# Side-chain changes in a minibinder against a Streptomyces LysR family protein

The starting design is an 83-residue minibinder that lays two helices across a largely loop-built surface of its target, a LysR family transcriptional regulator substrate-binding protein from Streptomyces. All structures and effects on binding are computed from a modelled interface, not measured.

Target: GRTEAAGALRTGLSGRLRIGAVPTASGAVALLTGPFCAAHPLVTVEVRAGLRSRDVLGGVRDFELDAGITYLHRELGEEFRAVPLYEERYVLLTDAADSPAPGATATWQDASRLPLCLLDGAMEGRRVIDEVFAGAGLRAAPRLETDSVAALFAQVRAGRWASVVPYAWLHVFGVPPGMRAVPLTAPERTVSVGLVVSAREPAPVLARALTGLADGVDVAGALEHLPGEA

Starting design: MSKEERKKALEKLLEQLKKEYEQFYQNYLEEYEKLKEAEKSAGGGSEETKEEIERLKKKLAFMAEQMDYWLRYMESVERALKQ

Predicted starting complex, target first:
């Protein structure tokens, strides 16, 4: 296992691995960096998790980052190679007392009628949500906006607010006590998220090590497991 | 993993690293030539040319770091093969 892999490569790969990520991908980053650090104990890993997608891609292009983790639904161009990690989907976080029965769903229209706390309108995670609302002829009108995922969860946890969040965040933060995560439909929106590196061969040595490791990690499966579930 | 399986894996890794390093080094030389051409053109002193030179210098520094990481990794594999 871990000890055997570390023993096999303990005097091996070294250096500084620079990963950039969009804020909403933090769970996926951790699911890769944990095993990476175990496999490569001589590498220092640096994560820049507050980047916009264009800054992630620019950093990889301009050799300021070894790799990025970001949305794949846009055309990336031939200069990049992508390793898909998971399909993002969205849920309504709402008071359990006011939610449908377990296993039920909600529509984006249902969500639009609640007192929402959402990320700031300038953030890409918010733009996806706005696109879905607009496509349904609706408008997201949050009563509270914040530029921080942690602050959003603090507001929802304090009560009085619902939110629309990516399902993957629940892996990191769990569902707040007294609330439910209700799948959103009409539409069921998904967004592909993945690891992005330079397409130019050969890839930088640390980027190759990371992409090679990522092929063996079931990020999508791991993100389905929520904290506190028995 | 048997000692023989481990040795074969290390030999395969070393061969892969050598091939990658050689090609990456050629990529580095190509970028270095771009810097040389940009510096020859910099007699005009435009802000755009200065930005391009700085970008190329950063790129080359990054690539040099990666080549150093490759060399260290190859050395470590070579040491492991002697054990």
């Amino acid at each position: 296992g871990r000890t055997e892999a570390a023993g096999a490569l303990r005097t091996g790969l070294s250096g500084r691995l620079r990963i950039g990520a969009v804020p909403t991908a933090s769970g996926a980053v951790a699911l890769l960096t944990g095993p990476f650090c175990a496999a490569h104990p001589l590498v220092t890993v640096e994560v820049r998790a507050g980047l916009r997608s264009r800054d992630v891609l620019g950093g990889v292009r301009d050799f300021e980052l070894d790799a990025g983790i970001t949305y794949l639904h846009r055309e990336l161009g031939e200069e990049f190679r992508a390793v898909p990690l998971y399909e993002e989907r969205y849920v309504l976080l709402t008071d359990a007392a006011d939610s449908p029965a377990p296993g039920a769903t909600a529509t984006w229209q249902d969500a639009s009628r609640l007192p929402l706390c959402l990320l700031d309108g300038a953030m890409e995670g918010r733009r996806v949500i706005d696109e879905v609302f607009a496509g349904a002829g609706l408008r997201a009108a949050p009563r509270l906006e914040t530029d921080s995922v942690a602050a959003l969860f603090a507001q929802v946890r304090a009560g009085r607010w619902a939110s629309v969040v990516p399902y993957a965040w629940l892996h990191v933060f769990g569902v707040p006590p007294g609330m439910r995560a209700v799948p959103l439909t009409a539409p069921e929106r998904t967004v592909s998220v993945g690891l992005v590196v330079s397409a130019r061969e050969p890839a930088p040595v640390l980027a190759r090590a990371l992409t090679g490791l990522a092929d063996g990690v079931d990020v999508a499966g791991a993100l389905e497991h929520l904290p506190g579930e028995a | 993993m048997s000692k023989e399986e481990r040795k074969k894996a290390l030999e395969k890794l070393l061969e892969q690293l050598k091939k990658e390093y050689e090609q990456f080094y050629q990529n580095y030389l190509e970028e270095y030539e771009k810097l040389k051409e940009a510096e020859k053109s910099a007699g005009g002193g435009s802000e755009e040319t200065k930005e391009e030179i700085e970008r190329l210098k950063k790129k080359l520094a990054f690539m040099a770091e990666q080549m150093d990481y490759w060399l260290r990794y190859m050395e470590s594999v070579e040491r492991a093969l002697k054990q």

Binder helix 1 follows the target's R200–P202 loop and reaches R208. Helix 2 runs from target F63, past P204 and V205, to the T11–G15 loop. Each variant is made from, and compared with, the best design so far, called the reference.

## 1. R6→H and E65→W

With R6→H and E65→W applied, predicted binding is greatly reduced. In the reference, binder R6 touches target A8 and binder E65 forms a salt bridge with target R18. The variant cannot be placed reliably, so contacts do not reveal which change is responsible.

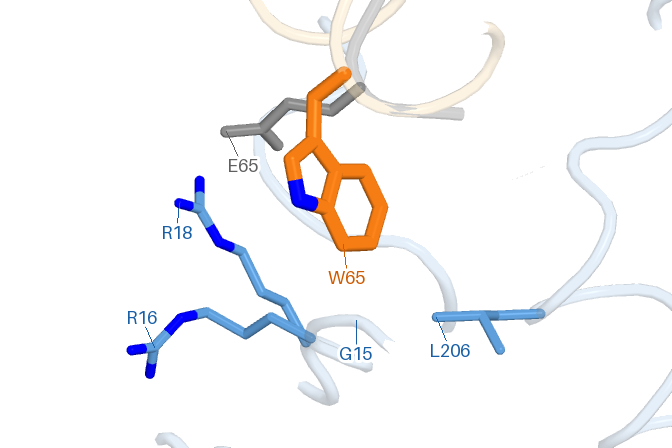
E65→W near target R16, R18 and L206, with the old side chain gray, the new one orange and target residues blue. Here and below, any dashes link polar atoms that lie close in one sampled model; the description keeps to bonds found in a majority of the models.

## 2. R55→H and F62→W

After R55→H and F62→W, the binder is expected to gain affinity. On helix 2, R55 only grazes target D62, whereas H55 rests against target R61 and F63. W62 keeps the phenylalanine's contacts with target F63 and P204, reaches R200 and hydrogen-bonds to D66. An indole plausibly suits this site by offering both a broad nonpolar face and a donor for the carboxylate, although neither change is tested alone. Both are carried forward.

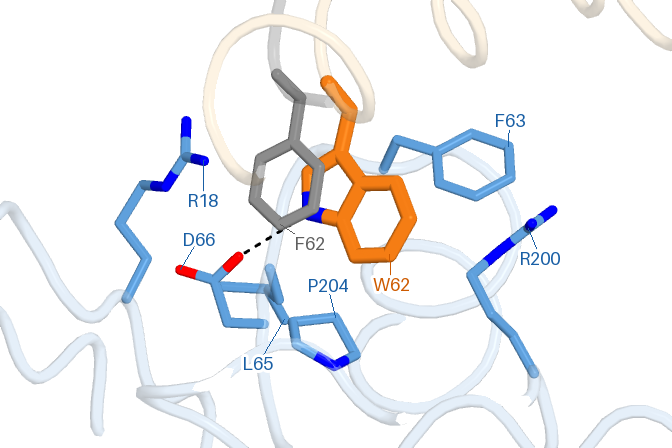
F62→W among target F63, D66, R200 and P204.

## 3. E20→D and K59→L

Bearing E20→D and K59→L, the binder is predicted to bind more strongly. On helix 1, D20 preserves the contact with target P202 and the salt bridge to R208. On helix 2, K59 touches target F63 but holds a positive charge near R200, while L59 lies against both. Binder E31 also gains a salt bridge to target R200. Relief of repulsion is a likely explanation, though D20 may contribute. Both changes enter the reference.

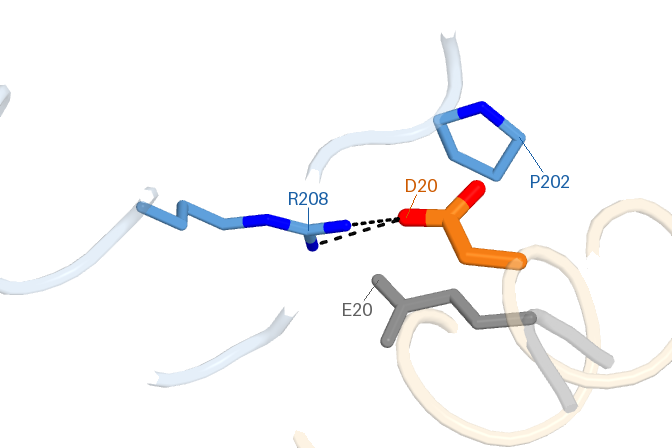
E20→D beside target P202 and R208.

## 4. Y69→N and Q83→E

Against the reference, the variant with Y69→N and Q83→E roughly ties on computed affinity. Y69, on helix 2, covers target G15, R16 and L206 and hydrogen-bonds to the R16 backbone; the smaller asparagine merely skims this region. The binder's terminal residue loses a marginal contact with target R10. A new hydrogen bond from binder R72 to target S14 may compensate. Neither change is kept.

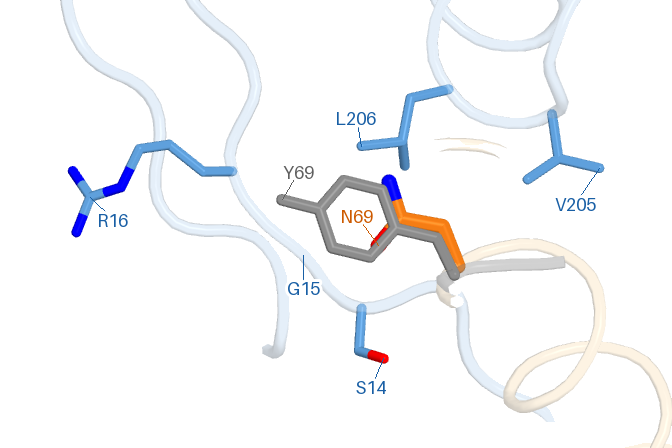
Y69→N near target G15, R16 and L206.

## 5. Y73→L and A80→V

The variant with Y73→L and A80→V is modelled as about equivalent to the reference. Late in helix 2, L73 retains the tyrosine's contacts with target L13 and V205 and adds L9 and G12, suggesting that a ring is unnecessary. However, V80 loses the alanine's contact with target T11, and binder S76 loses its hydrogen bond to the target G12 backbone. The reference stands.

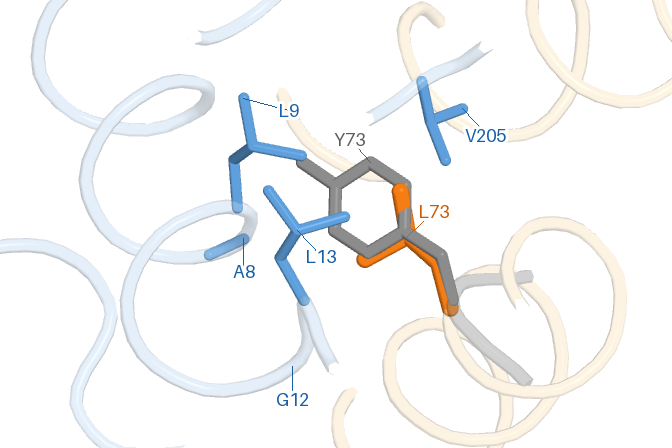
Y73→L among target L9, G12, L13 and V205.

## 6. N27→Q and E65→M

With N27→Q and E65→M applied, predicted binding is essentially maintained. Binder Q27 keeps the asparagine's hydrogen bond to the target E201 backbone and adds one to R200, while binder M65 gives up the salt bridge to target R18. Either that bridge matters little or gains elsewhere offset it. The changes are not retained.

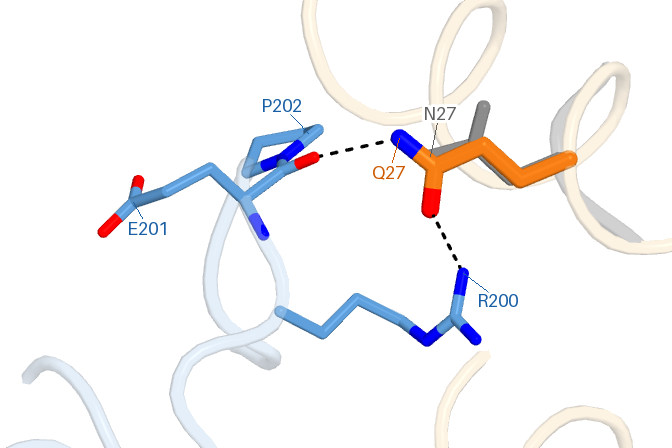
N27→Q beside target R200, E201 and P202.

## 7. Q66→L and S76→V

After Q66→L and S76→V, the binder is expected to lose affinity. On helix 2, L66 meets target P204 as the glutamine does. V76 touches target G12 but loses T11 and lacks the hydroxyl that bonds to the G12 backbone. Variant 5 loses that bond without a net penalty, so the cost may lie instead with L66 or with binder Y73 parting from target V205.

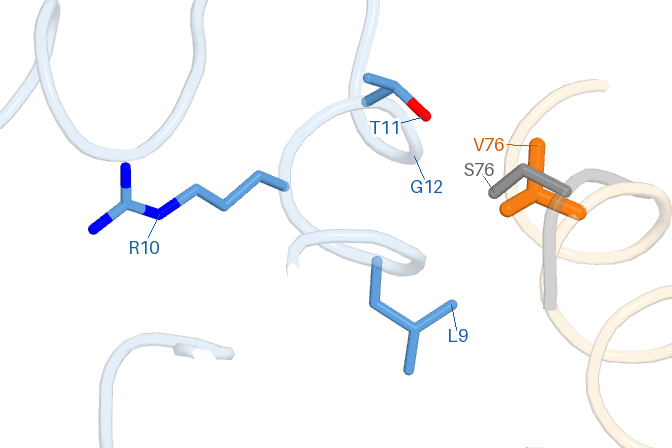
S76→V beside target T11 and G12.

## 8. F24→W and L59→T

Bearing F24→W and L59→T, the binder is predicted to bind less strongly. On helix 1, the larger W24 finds only the phenylalanine's partners, target P202 and P204. Binder T59 keeps target F63 but no longer reaches R200, and binder H55 comes away from F63. A short, polar side chain may fill this site poorly, though W24 could share the blame.

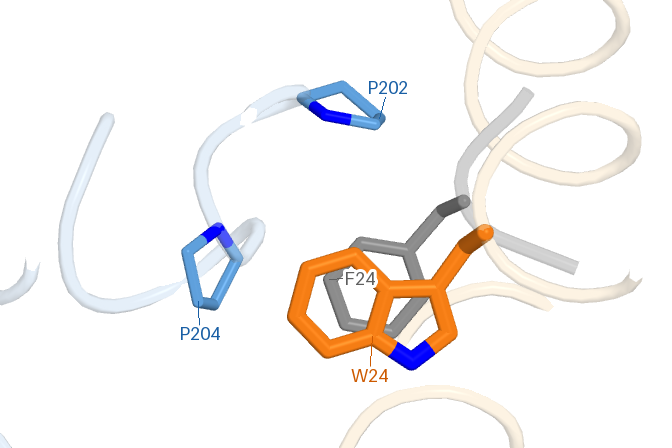
F24→W against target P202 and P204.

## 9. W62→V and R79→H

Against the reference, the variant with W62→V and R79→H loses heavily on computed affinity. Binder V62 still touches target F63 but forfeits the P204 contact and the hydrogen bond to D66. Binder L59 and W70 also separate from target R200 and A203, respectively. Since neither residue at binder position 79 engages the target consistently, removal of the tryptophan is the likelier cause.

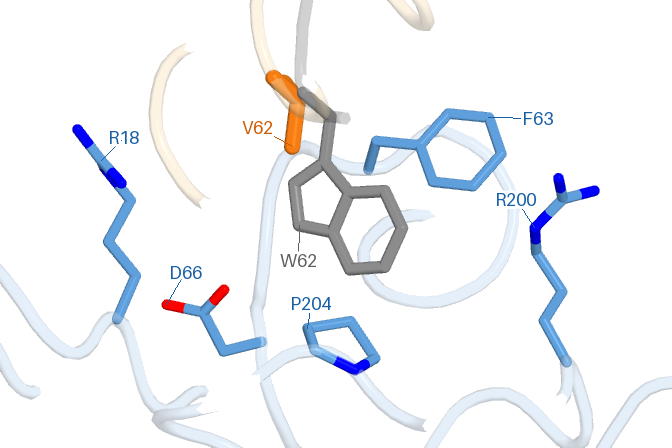
W62→V among target F63, D66 and P204.

## 10. Y73→F and S76→T

The variant with Y73→F and S76→T is modelled as a binder comparable to the reference. Like leucine, binder F73 holds target L13 and V205 and adds L9 and G12, so the tyrosine hydroxyl appears dispensable. Binder T76 touches target G12 but loses the serine's backbone hydrogen bond and T11 contact. These effects may cancel, and the reference is unchanged.

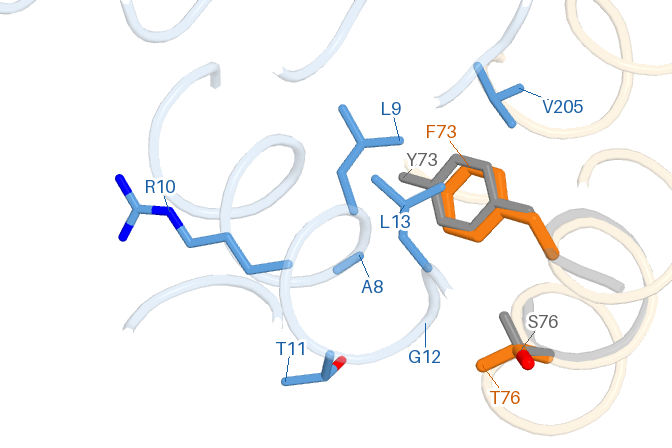
Y73→F and S76→T near target L9, T11, G12, L13 and V205.

## 11. Q23→N and E65→R

With Q23→N and E65→R applied, predicted binding stays about level. Binder N23 retains the contact with target P202. Binder R65 turns the salt bridge with target R18 into a meeting of like charges, while binder Q66 gains a hydrogen bond to target D66. Together with variant 6, this suggests that position 65 need not be acidic. Neither change is adopted.

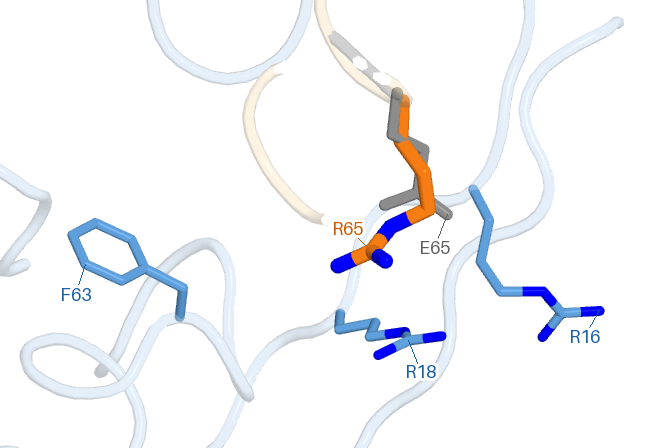
E65→R near target R16, R18 and F63.

## 12. L17→D and F24→N

After L17→D and F24→N, the binder shows a loss in computed affinity. On helix 1, D17 exchanges a faint contact with target V205 for a salt bridge to R208, while N24 keeps target P202 but loses P204. Binder W70 and Y73 also lose target P202 and V205, respectively. Making both positions polar probably loosens the hydrophobic cluster by more than the bridge repays.

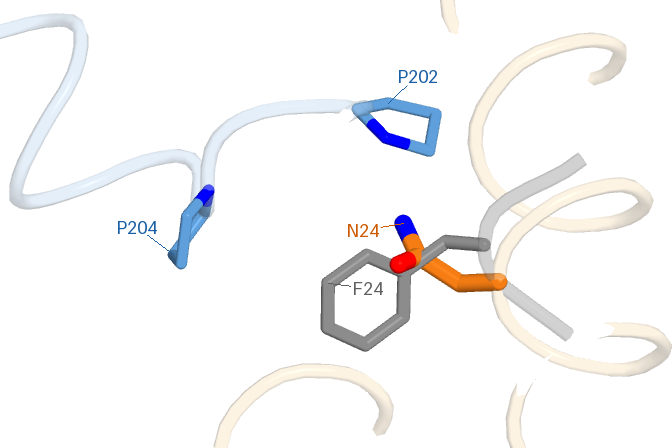
F24→N beside target P202 and P204.

## 13. Q23→E and E31→D

Bearing Q23→E and E31→D, the binder is predicted to bind with much the same strength. Both helix 1 positions keep their roles, with E23 against target P202 and D31 paired with target R200, so the shorter acid apparently suffices. The reference remains in place.

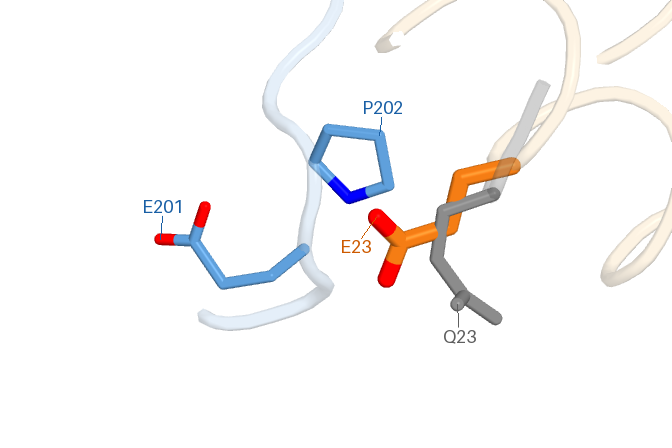
Q23→E beside target E201 and P202.

## 14. K58→L and L59→V

Against the reference, the variant with K58→L and L59→V loses on predicted affinity. Binder L58 cannot form the lysine's salt bridge to target E64 and only brushes D62. As with threonine, binder V59 keeps target F63 but loses R200, and binder H55 leaves F63. The repetition points to a poor fit for short, β-branched residues at 59, although the missing bridge may also matter.

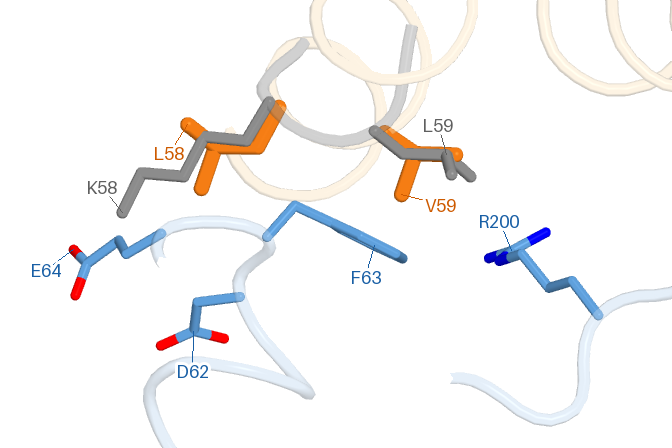
K58→L and L59→V near target D62, F63, E64 and R200.

## 15. F24→Y and L59→Y

The variant with F24→Y and L59→Y is modelled as roughly equal to the reference. Binder Y24 keeps target P202 but loses P204. Binder Y59 spans target F63 and R200, as leucine does, and adds a hydrogen bond to R200, while binder H55 gains one to the target R61 backbone. Position 59 thus seems to accept a larger uncharged residue. Neither change is carried forward.

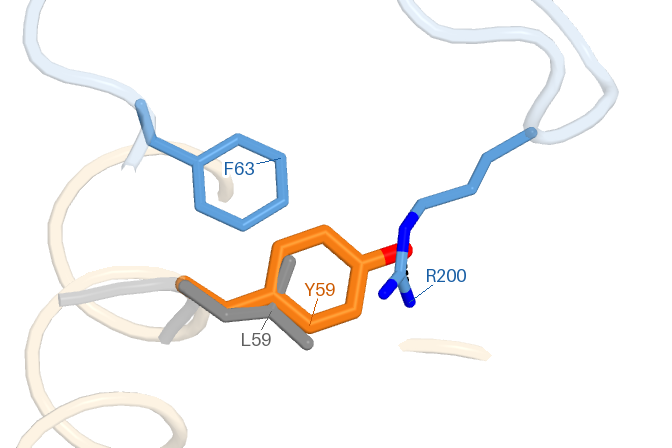
L59→Y beside target F63 and R200.

## The final design and what the target favors

The best design is variant 3, which carries E20→D, R55→H, K59→L and F62→W. Its interface is modelled with confidence, and its predicted binding is far better than that of the starting design.

Final design: MSKEERKKALEKLLEQLKKDYEQFYQNYLEEYEKLKEAEKSAGGGSEETKEEIEHLKKLLAWMAEQMDYWLRYMESVERALKQ

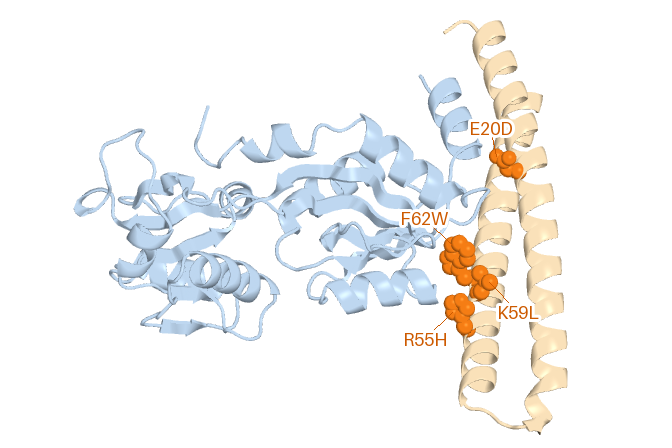
The final complex, with the target pale blue, the binder pale orange and side chains that differ from the start as orange spheres.

Because the changes come in pairs, preferences at single positions are inferences. The predictions favor tryptophan at binder position 62, covering target F63 and P204 while bonding to D66. Beside it, they favor histidine at 55 and an uncharged residue at 59 long enough to span target F63 and R200, such as leucine or tyrosine. Binder F24 and W70 supply aromatic cover for the target's P202–V205 stretch, and binder position 73 accepts tyrosine, phenylalanine or leucine. Around this core, binder acids at 20 and 31 and lysine at 58 complement target R208, R200 and E64, respectively.

Binder positions 23, 27 and 69 tolerate the replacements tried, and 65 accepts methionine or arginine. The predictions disfavor valine at 62, short β-branched residues at 59, and polar residues at 17 and 24 together. They also argue against Q66→L with S76→V and, strongly, against R6→H with E65→W.